# Tuning a minibinder against a DUF1801 protein

The target is a DUF1801 domain-containing protein from Bacteroidota.

Target sequence: MPVTTETKEKIMASVKKILKQYAPPLVQKKTEGAMGYELMGNVEAAYGYKKELVPGMYFASTVIRKDSVAFYFFPTYMNAKEFLAVAPNTYKCLKGKTCFHFKKPEDVNEKELNAMMKKGIEYYKKQGWIK

Starting minibinder sequence: MTEREKAAILADVYKEFMEEFGRAVAANPDASDGEKDSAQEAKFLYLYINVMGLSLKEILKELAEFFQIMEERGLDGEAARRLVMRRFEERLRQ

Here is the predicted structure of the unmutated complex.
């Protein structure tokens, strides 16, 4: 069954409302292009083979897709077991390693998303990507 | 050539693939959700490789998983794997 535009907009609004509570200390990336709300750390970082500078380490984003609202969450790449432990219902929406797909408003578990954001921020502070 | 040097070469070859794939997906208005997911995860894998300083063995493991997930999304992960590995082998001979 296709997910309606109205449903995707409702889901997107719910996810953005939660994510906005964490900016600050996260910073919204204002890069043109994707239909997304994207957050990054607040410390300039160098990474990659050539030590390319970026204004902040990518943290998470949410974007409307054809069949879902996608939530991309980089912190889980480094620490999946700890995030699964605090967000077991949200992790049922995981496809791949970092790509969550919400298709119904009830897929957006506010308590679990808040736990993921808080734990992700704690990790980023330890890494020096948020001060 | 040390293992660390080989890992750096593979990471660079993978970066080129990631950029090419990302551009192809971005240029296609009809790109599937699976293609868009894979393009985004390709960027995350590159970031992970470099942030964690993965060894050659660890990079190879992560690539295998990335290409398998591409297959699960209906993409030709095997073709991607062959391309990346062919380029890696070519670079090792230089």
């Amino acid at each position: 069954m296709p997910v309606t535009t109205e449903t995707k907009e409702k889901i997107m609004a719910s996810v953005k409302k939660i994510l906005k509570q964490y900016a600050p200390p996260l910073v919204q990336k204002k890069t043109e292009g994707a239909m997304g709300y994207e957050l990054m750390g607040n410390v300039e970082a160098a990474y990659g083979y050539k030590k390319e500078l970026v204004p902040g380490m990518y943290f998470a984003s949410t974007v409307i897709r054809k069949d879902s609202v996608a939530f991309y969450f980089f912190p889980t790449y480094m620490n999946a077991k700890e995030f699964l432990a605090v967000a077991p219902n949200t992790y049922k929406c995981l496809k791949g390693k970092t790509c969550f797909h919400f298709k119904k408003p009830e897929d957006v578990n506010e308590k679990e998303l808040n736990a993921m954001m808080k734990k992700g921020i704690e990790y980023y502070k330890k890494q020096g990507w948020i001060k | 050539m040390t293992e660390r040097e080989k890992a750096a070469i593979l990471a660079d070859v993978y970066k080129e693939f990631m950029e090419e794939f990302g551009r192809a997906v971005a240029a296609n208005p009809d790109a599937s959700d699976g293609e868009k997911d894979s393009a985004q995860e390709a960027k995350f894998l590159y970031l992970y490789i470099n942030v964690m300083g993965l060894s050659l063995k660890e990079i190879l493991k992560e690539l295998a998983e990335f290409f398998q997930i591409m297959e699960e999304r209906g993409l030709d992960g095997e073709a991607a794997r062959r391309l990346v590995m062919r380029r890696f082998e070519e670079r090792l001979r230089q």

Every structure and binding effect described here is a computed prediction, and none has been measured.

## 1. p.Phe44Pro and p.Glu71Arg

The starting sequence is the first working design. Its Phe44, on helix 2, nestles among target Tyr58, Tyr72, Phe74, Tyr77 and Thr98, while Glu71, on helix 3, has no regular partner.

Once both substitutions are in the sequence, predicted affinity is about unchanged, and neither is kept. Proline reaches only target Tyr58 and Phe74. New salt bridges, from binder Asp12 and Asp37 to target Lys50 and Arg65 respectively, may offset the lost packing.

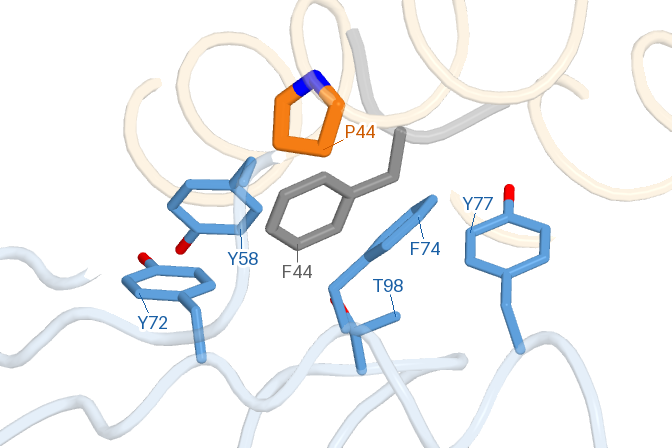
p.Phe44Pro, with the old side chain gray, the new one orange, and target residues including Tyr58 and Phe74 blue. Dashes in these pictures mark polar contacts in a single prediction; a bond that most other predictions lack is treated as absent in the text.

## 2. p.Phe44Pro and p.Tyr46His

The same proline now accompanies a change at binder Tyr46, which rests against target Tyr47 and Gly48.

Predicted affinity stands below that of the working design. His46 hydrogen-bonds to target Tyr47, and Pro44 touches target Phe74 and Tyr77. Reduced packing at both sites may add up, though neither substitution can be blamed alone.

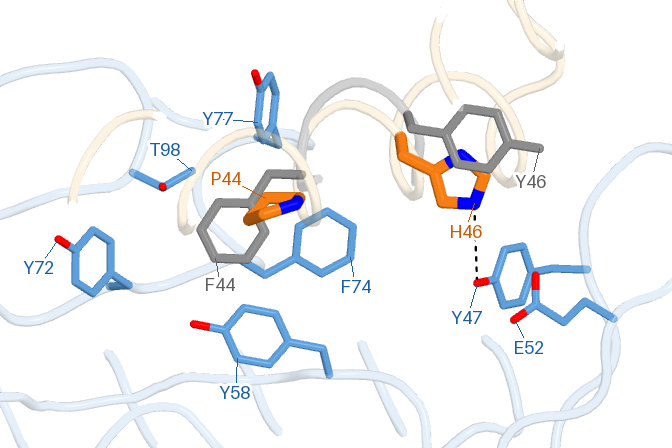
p.Phe44Pro and p.Tyr46His with target Tyr47, Phe74 and Tyr77.

## 3. p.Asp37His and p.Leu47Val

On helix 2, Asp37 hydrogen-bonds to target Tyr72 and His101, and Leu47 lies against target Tyr47, Met57 and Phe74.

The predicted verdict on this mutant: destabilizing for binding. Histidine preserves those hydrogen bonds, but valine no longer reaches target Met57. Either the lost negative charge or the shorter hydrophobic side chain could be responsible.

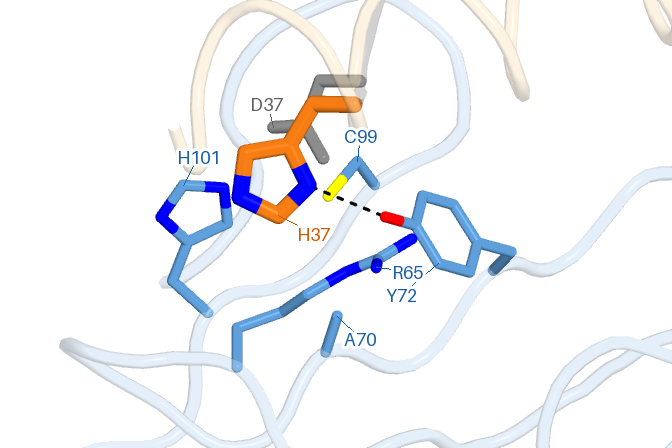
p.Asp37His with target Arg65, Tyr72 and His101.

## 4. p.Lys36Gly, p.Asp37Pro and p.Glu65Ala

Binder Lys36, next to the hydrogen-bonding Asp37, lies along the similarly charged target Arg65. On helix 3, Glu65 forms a salt bridge with target Lys97.

Computationally, this mutant binds far less favorably than the working design. It cannot be placed reliably on the target, so its contacts are unknown. Flexible glycine beside proline, which lacks a backbone hydrogen-bond donor, may unsettle helix 2.

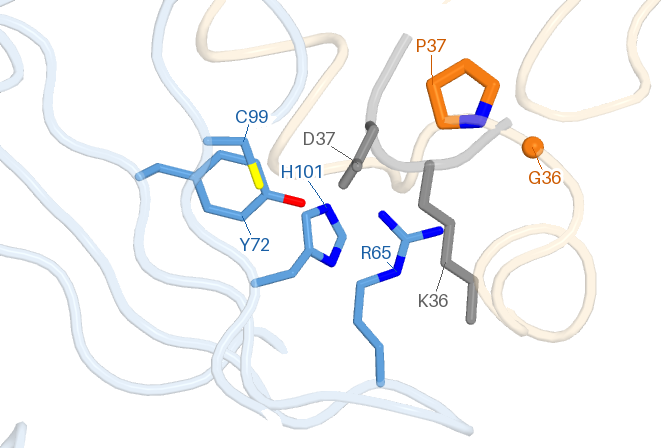
p.Asp37Pro and p.Lys36Gly with target Arg65, Tyr72 and His101.

## 5. p.Asp37Ala, p.Glu41Asp and p.Glu62Asp

One turn from Asp37, binder Glu41 hydrogen-bonds to the target backbone at Lys97 and Thr98, and to the Thr98 side chain. Glu62, on helix 3, pairs with target Lys97.

With these substitutions in place, predicted affinity is far lower. Asp62 keeps the salt bridge, but Ala37 and Asp41 only graze the target. Alanine has no polar group, and aspartate is probably too short to replace Glu41.

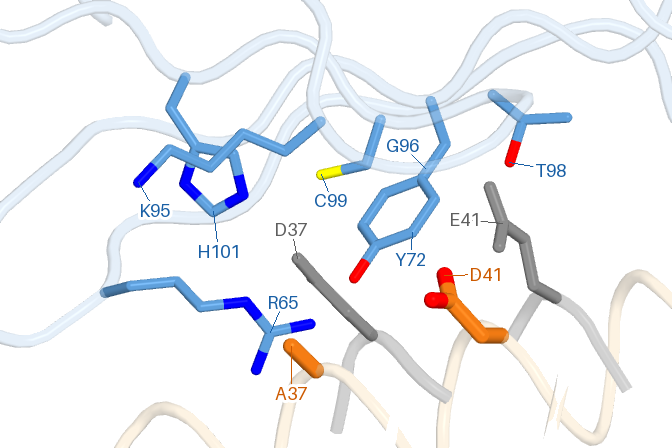
p.Glu41Asp and p.Asp37Ala with target Tyr72, Thr98 and His101.

## 6. p.Glu41Gln and p.Glu62Met

Both of these binder glutamates engage the target loop carrying Lys97.

Modelled affinity falls below the working design's. Gln41 loses the hydrogen bonds, and Met62 trades its salt bridge for contact with target Tyr77. Glutamine matches glutamate in length, so negative charge likely matters at one or both positions.

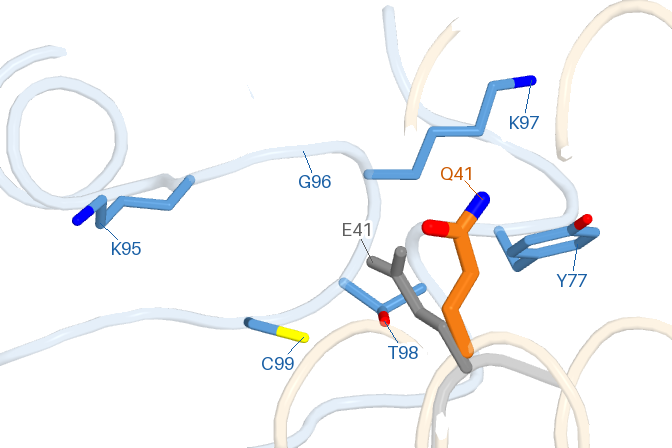
p.Glu41Gln with target Tyr77, Lys97 and Thr98.

## 7. p.Tyr46Trp and p.Glu65Lys

Binder Tyr46 touches target Tyr47 and Gly48, while Glu65 pairs with target Lys97.

The computed verdict: roughly neutral for binding, so the working design stays. Trp46 finds no lasting contact, and Lys65 puts a positive charge near target Lys97. The original interactions appear dispensable here, perhaps because binder Glu62 still serves that lysine.

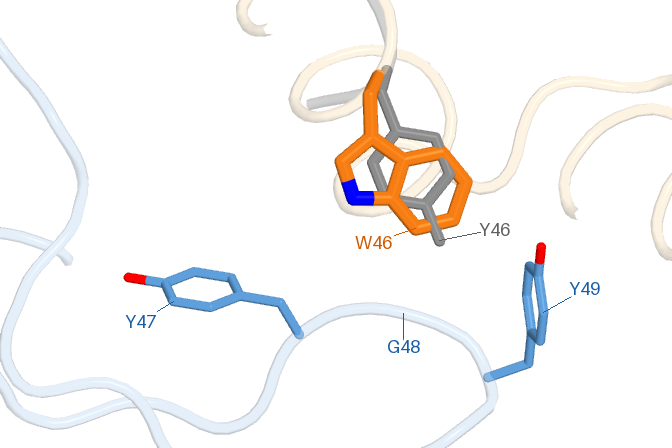
p.Tyr46Trp with target Tyr47, Gly48 and Tyr49.

## 8. p.Asp33Met, p.Lys36Trp and p.Glu41Ile

Early in helix 2, Asp33 hydrogen-bonds to the target backbone at Lys66 and Asp67. Binder Lys36 meets target Arg65, and Glu41 holds the target's Lys97 loop.

In the prediction, this mutant binds much more weakly than the working design, and no trustworthy arrangement emerges. Methionine and isoleucine cannot reproduce the carboxylates' hydrogen bonds, a plausible cause.

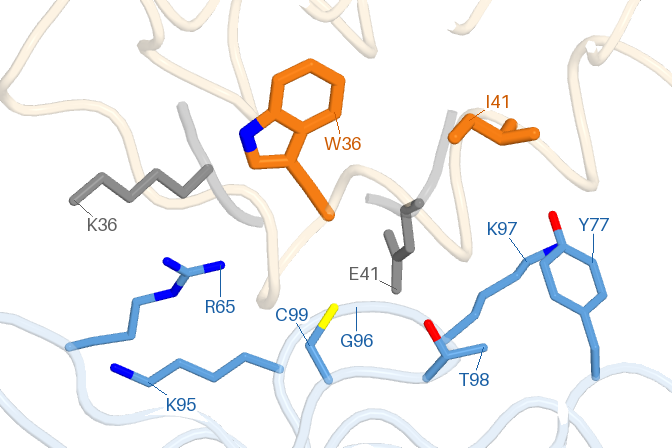
p.Glu41Ile and p.Lys36Trp, overlaid on the earlier design's pose, with target Arg65, Lys97 and Thr98.

## 9. p.Asp33Asn, p.Gln40Gly and p.Glu41Gly

The binder's Asp33 and Glu41 both bond to target backbone, and its Gln40 leans on target Tyr72.

Once these substitutions are made, expected affinity is far lower, and the binder's placement is uncertain. Adjacent glycines may loosen the helix as well as remove contacts. Every mutant lacking Glu41 so far has lost ground, although none isolates it.

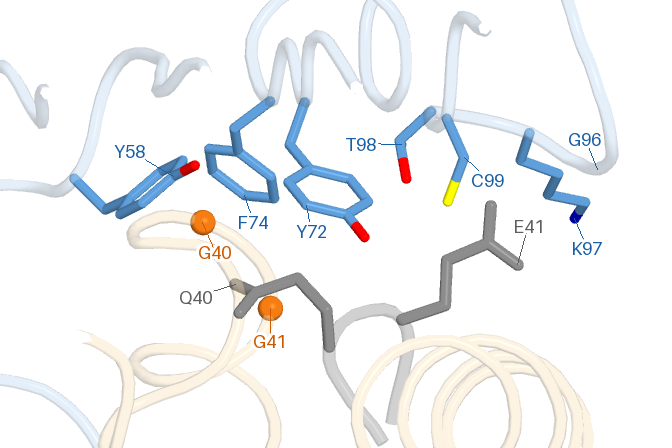
p.Glu41Gly and p.Gln40Gly, overlaid on the earlier design's pose, with target Tyr72, Lys97 and Thr98.

## 10. p.Gln40Phe, p.Glu62His and p.Ile69Val

Binder Gln40, Glu62 and Ile69 contact target Tyr72, Lys97 and Gly96, respectively.

Predicted affinity stands about level with that of the working design, which is retained. Each position keeps its partner: Phe40 through packing, His62 through a hydrogen bond, and Val69 only faintly. That continuity may explain the tolerance.

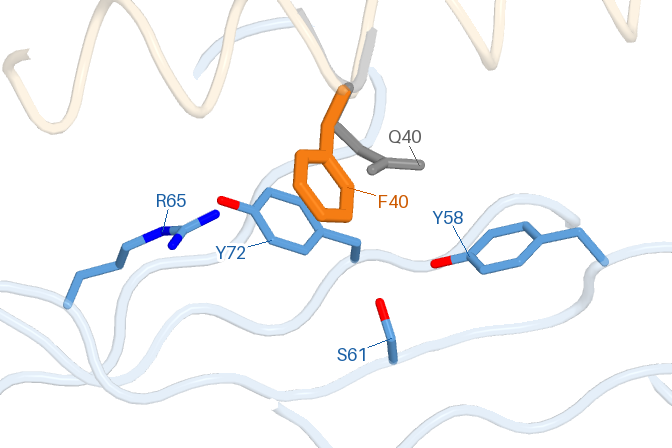
p.Gln40Phe with target Tyr58, Ser61, Arg65 and Tyr72.

## 11. p.Lys36Leu, p.Phe44Asn and p.Arg73Asn

Binder Lys36 sits by target Arg65, and Phe44 occupies the target's aromatic patch. On helix 3, Arg73 hydrogen-bonds to the backbone of target Lys95.

The predicted verdict: strongly stabilizing for binding. This mutant becomes the working design.

Leu36 still lies against target Arg65, now without a like charge. Asn44 touches target Phe74, Tyr77 and Thr98 and adds a hydrogen bond to that threonine, while Asn73 just brushes target Lys95. Relieved repulsion and the new bond are plausible contributors, but their shares cannot be separated.

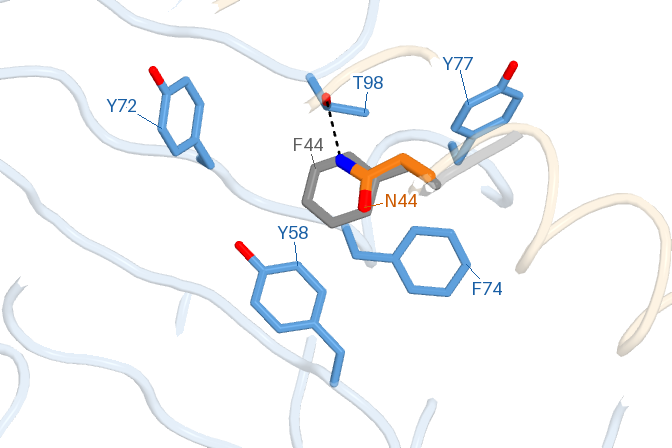
p.Phe44Asn with target Phe74, Tyr77 and Thr98.

## 12. p.Ala39Val and p.Gly53Leu

Neither Ala39, on binder helix 2, nor Gly53, in the following loop, consistently touches the target.

Computationally, this mutant binds more favorably than the working design and replaces it. Leu53 settles against target Gly48 and Tyr49, and binder Ile49 also meets that tyrosine. The added hydrophobic contact is the likely reason. Val39 remains out of contact, though it could act indirectly.

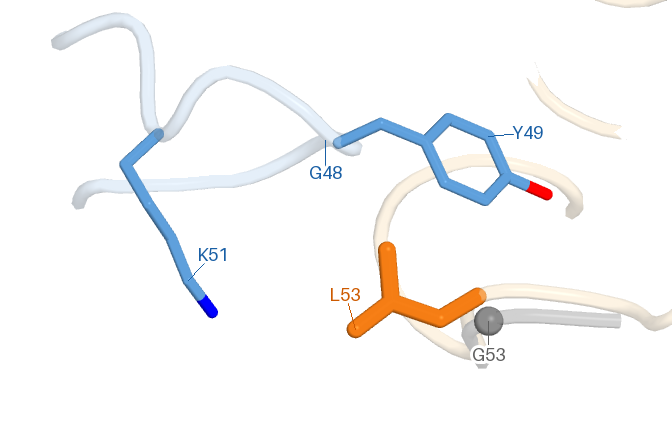
p.Gly53Leu with target Gly48, Tyr49 and Lys51.

## 13. p.Asn44Phe, p.Glu65Lys and p.Asn73Arg

In the working design, Asn44 hydrogen-bonds to target Thr98, Glu65 pairs with target Lys97, and Asn73 now hydrogen-bonds to target Lys95.

With all three substitutions present, predicted affinity is far lower. Phe44 regains its broad aromatic contacts, but those polar interactions vanish. Since Lys65 is tolerated in mutant 7, the result points toward one or both asparagines. Binder Leu36, still present, does not prevent the drop.

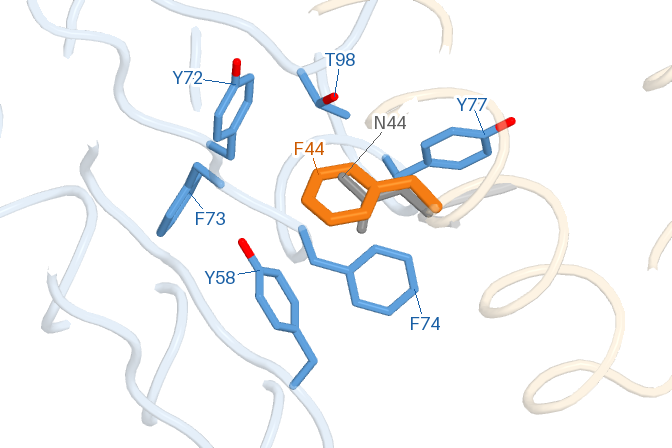
p.Asn44Phe with target Tyr58, Tyr72, Phe74, Tyr77 and Thr98.

## 14. p.Asp37Thr, p.Gln40Met and p.Asn44Ser

These residues line one face of binder helix 2, with partners including target Tyr72, His101 and Thr98.

Modelled affinity ends up far below the working design's. The binder shifts, and none of the new side chains holds a contact. Threonine and serine are polar, but may lack the reach and geometry for the original hydrogen bonds.

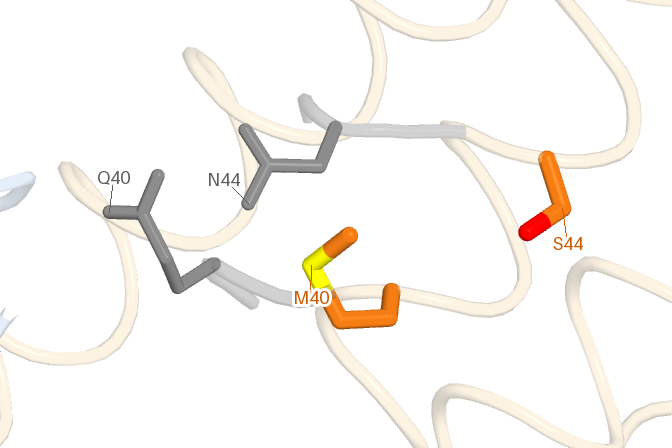
p.Asn44Ser and p.Gln40Met, with the old binder overlaid on the new pose and no target residue near enough to draw.

## 15. p.Glu35Ala and p.Asn44Pro

On helix 2, Glu35 has no regular target partner, whereas Asn44 bonds to target Thr98.

The computed verdict: strongly destabilizing for binding. Pro44 keeps the same neighbors without the hydrogen bond and may strain the helix. Proline roughly matches phenylalanine in mutant 1, so losing asparagine seems the likelier cost, though an effect of Ala35 is not excluded.

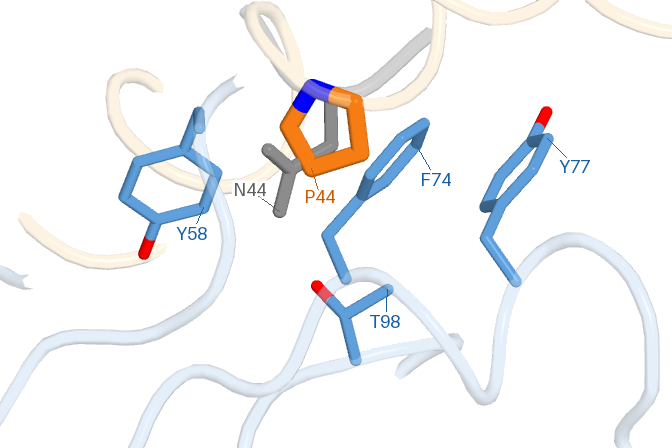
p.Asn44Pro with target Phe74, Tyr77 and Thr98.

## 16. p.Tyr46His and p.Glu71Arg

Binder Tyr46 now only skims target Tyr47, and binder Glu71 remains outside the interface.

In the prediction, this mutant binds comparably to the working design and is not adopted. His46 hydrogen-bonds to target Tyr47, while Arg71 finds no partner. The new bond may merely replace one with water.

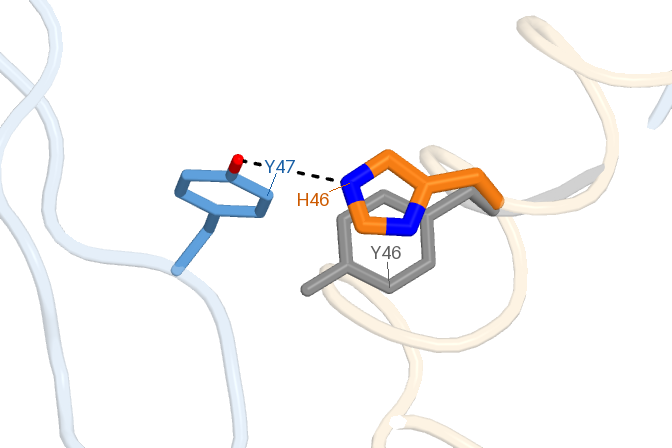
p.Tyr46His with target Tyr47.

## 17. p.Val51Met and p.Leu53Tyr

Late in helix 2, Val51 fits against target Tyr47, Met57 and Trp129. Binder Leu53 covers target Gly48 and Tyr49.

Once both substitutions are in, expected affinity is lower. Met51 exchanges target Tyr47 for Phe74. Tyr53 hydrogen-bonds to target Lys51 but leaves target Tyr49, as does binder Ile49. The larger side chains seem to disturb the local fit.

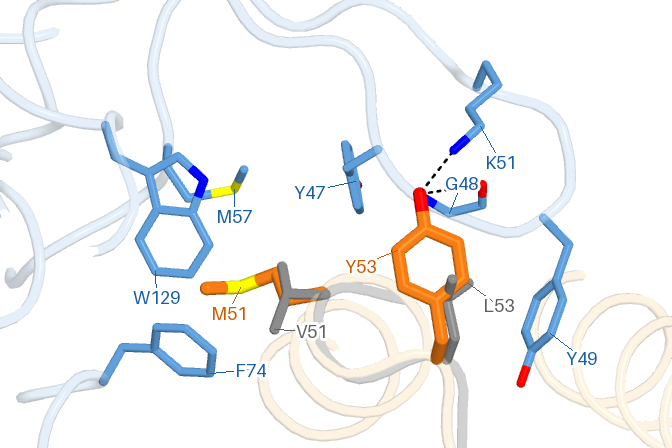
p.Val51Met and p.Leu53Tyr with target Tyr49, Lys51, Met57 and Trp129.

## 18. p.Leu47Val and p.Glu62Leu

Binder Leu47 now spans target Tyr47, Met57, Tyr58 and Phe74, and Glu62 forms its salt bridge with target Lys97.

Predicted affinity stands far below that of the working design. Val47 retains only target Phe74, and Leu62 hardly reaches the lysine. Together with mutant 3, this suggests valine underfills the site, although the lost salt bridge may also count.

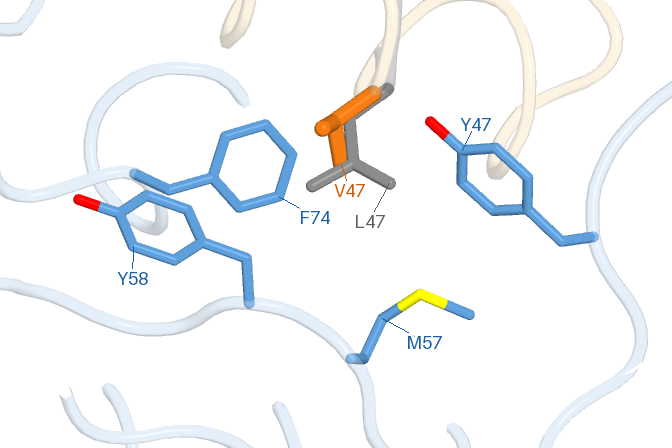
p.Leu47Val with target Tyr47, Met57, Tyr58 and Phe74.

## 19. p.Asp12Trp and p.Asn50Ser

Asp12, on binder helix 1, forms a salt bridge with target Lys50. Binder Asn50 touches target Tyr47 and Gly48, sharing a backbone hydrogen bond with the latter.

The predicted verdict: about neutral for binding, so neither substitution is kept. Trp12 lies along the lysine, perhaps compensating for the salt bridge. Ser50 retains the backbone bond, which needs no particular side chain.

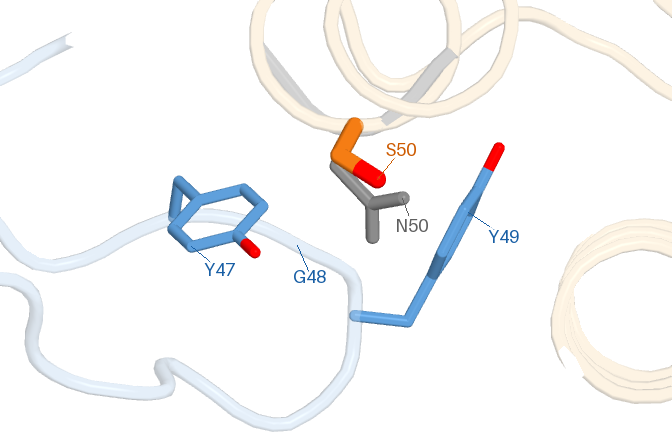
p.Asn50Ser with target Tyr47, Gly48 and Tyr49.

## The final design

The best design is mutant 12, predicted to bind far better than the start, with a confidently modelled interface. It carries p.Lys36Leu, p.Ala39Val, p.Phe44Asn, p.Gly53Leu and p.Arg73Asn.

Final sequence: MTEREKAAILADVYKEFMEEFGRAVAANPDASDGELDSVQEAKNLYLYINVMLLSLKEILKELAEFFQIMEENGLDGEAARRLVMRRFEERLRQ

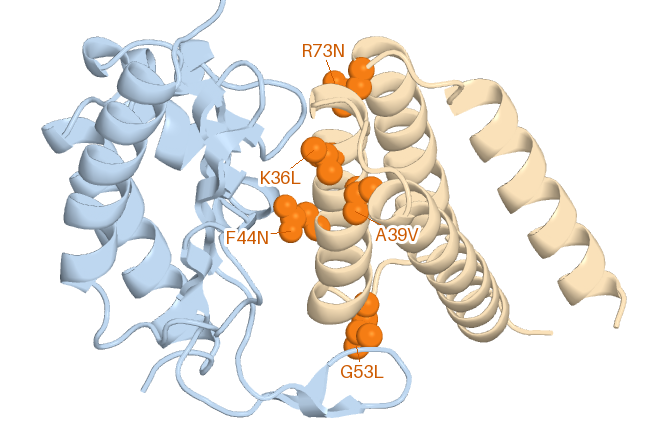
The final complex, with the target pale blue, the binder pale orange, and side chains that differ from the start as orange spheres.

## What this target wants from a binder

The predictions favor an interface carried by binder helix 2, with precise polar contacts followed by a hydrophobic stretch. Every mutant combines substitutions, so individual preferences are inferences.

In the polar stretch, they favor Asp37 facing target Tyr72 and His101, and the long, acidic Glu41 reaching the target backbone at Lys97 and Thr98. At binder position 44, asparagine bonding to target Thr98 appears preferable to phenylalanine, despite the aromatic surroundings. The favored combination also puts uncharged Leu36 beside target Arg65 and Asn73 beside target Lys95, and retains Asp33 against target backbone.

In the hydrophobic stretch, fit seems to matter more than bulk. The predictions favor binder Leu47 and Val51 around target Met57, and Leu53 over target Gly48 and Tyr49. On helix 3, position 62 appears to need a polar partner for target Lys97. Binder positions 12, 46, 50, 69 and 71 look more forgiving.

The predictions argue against glycine or proline in helix 2, shortening Leu47, enlarging positions 51 and 53 together, and above all giving up the hydrogen-bonding side chains at binder positions 37, 41 and 44.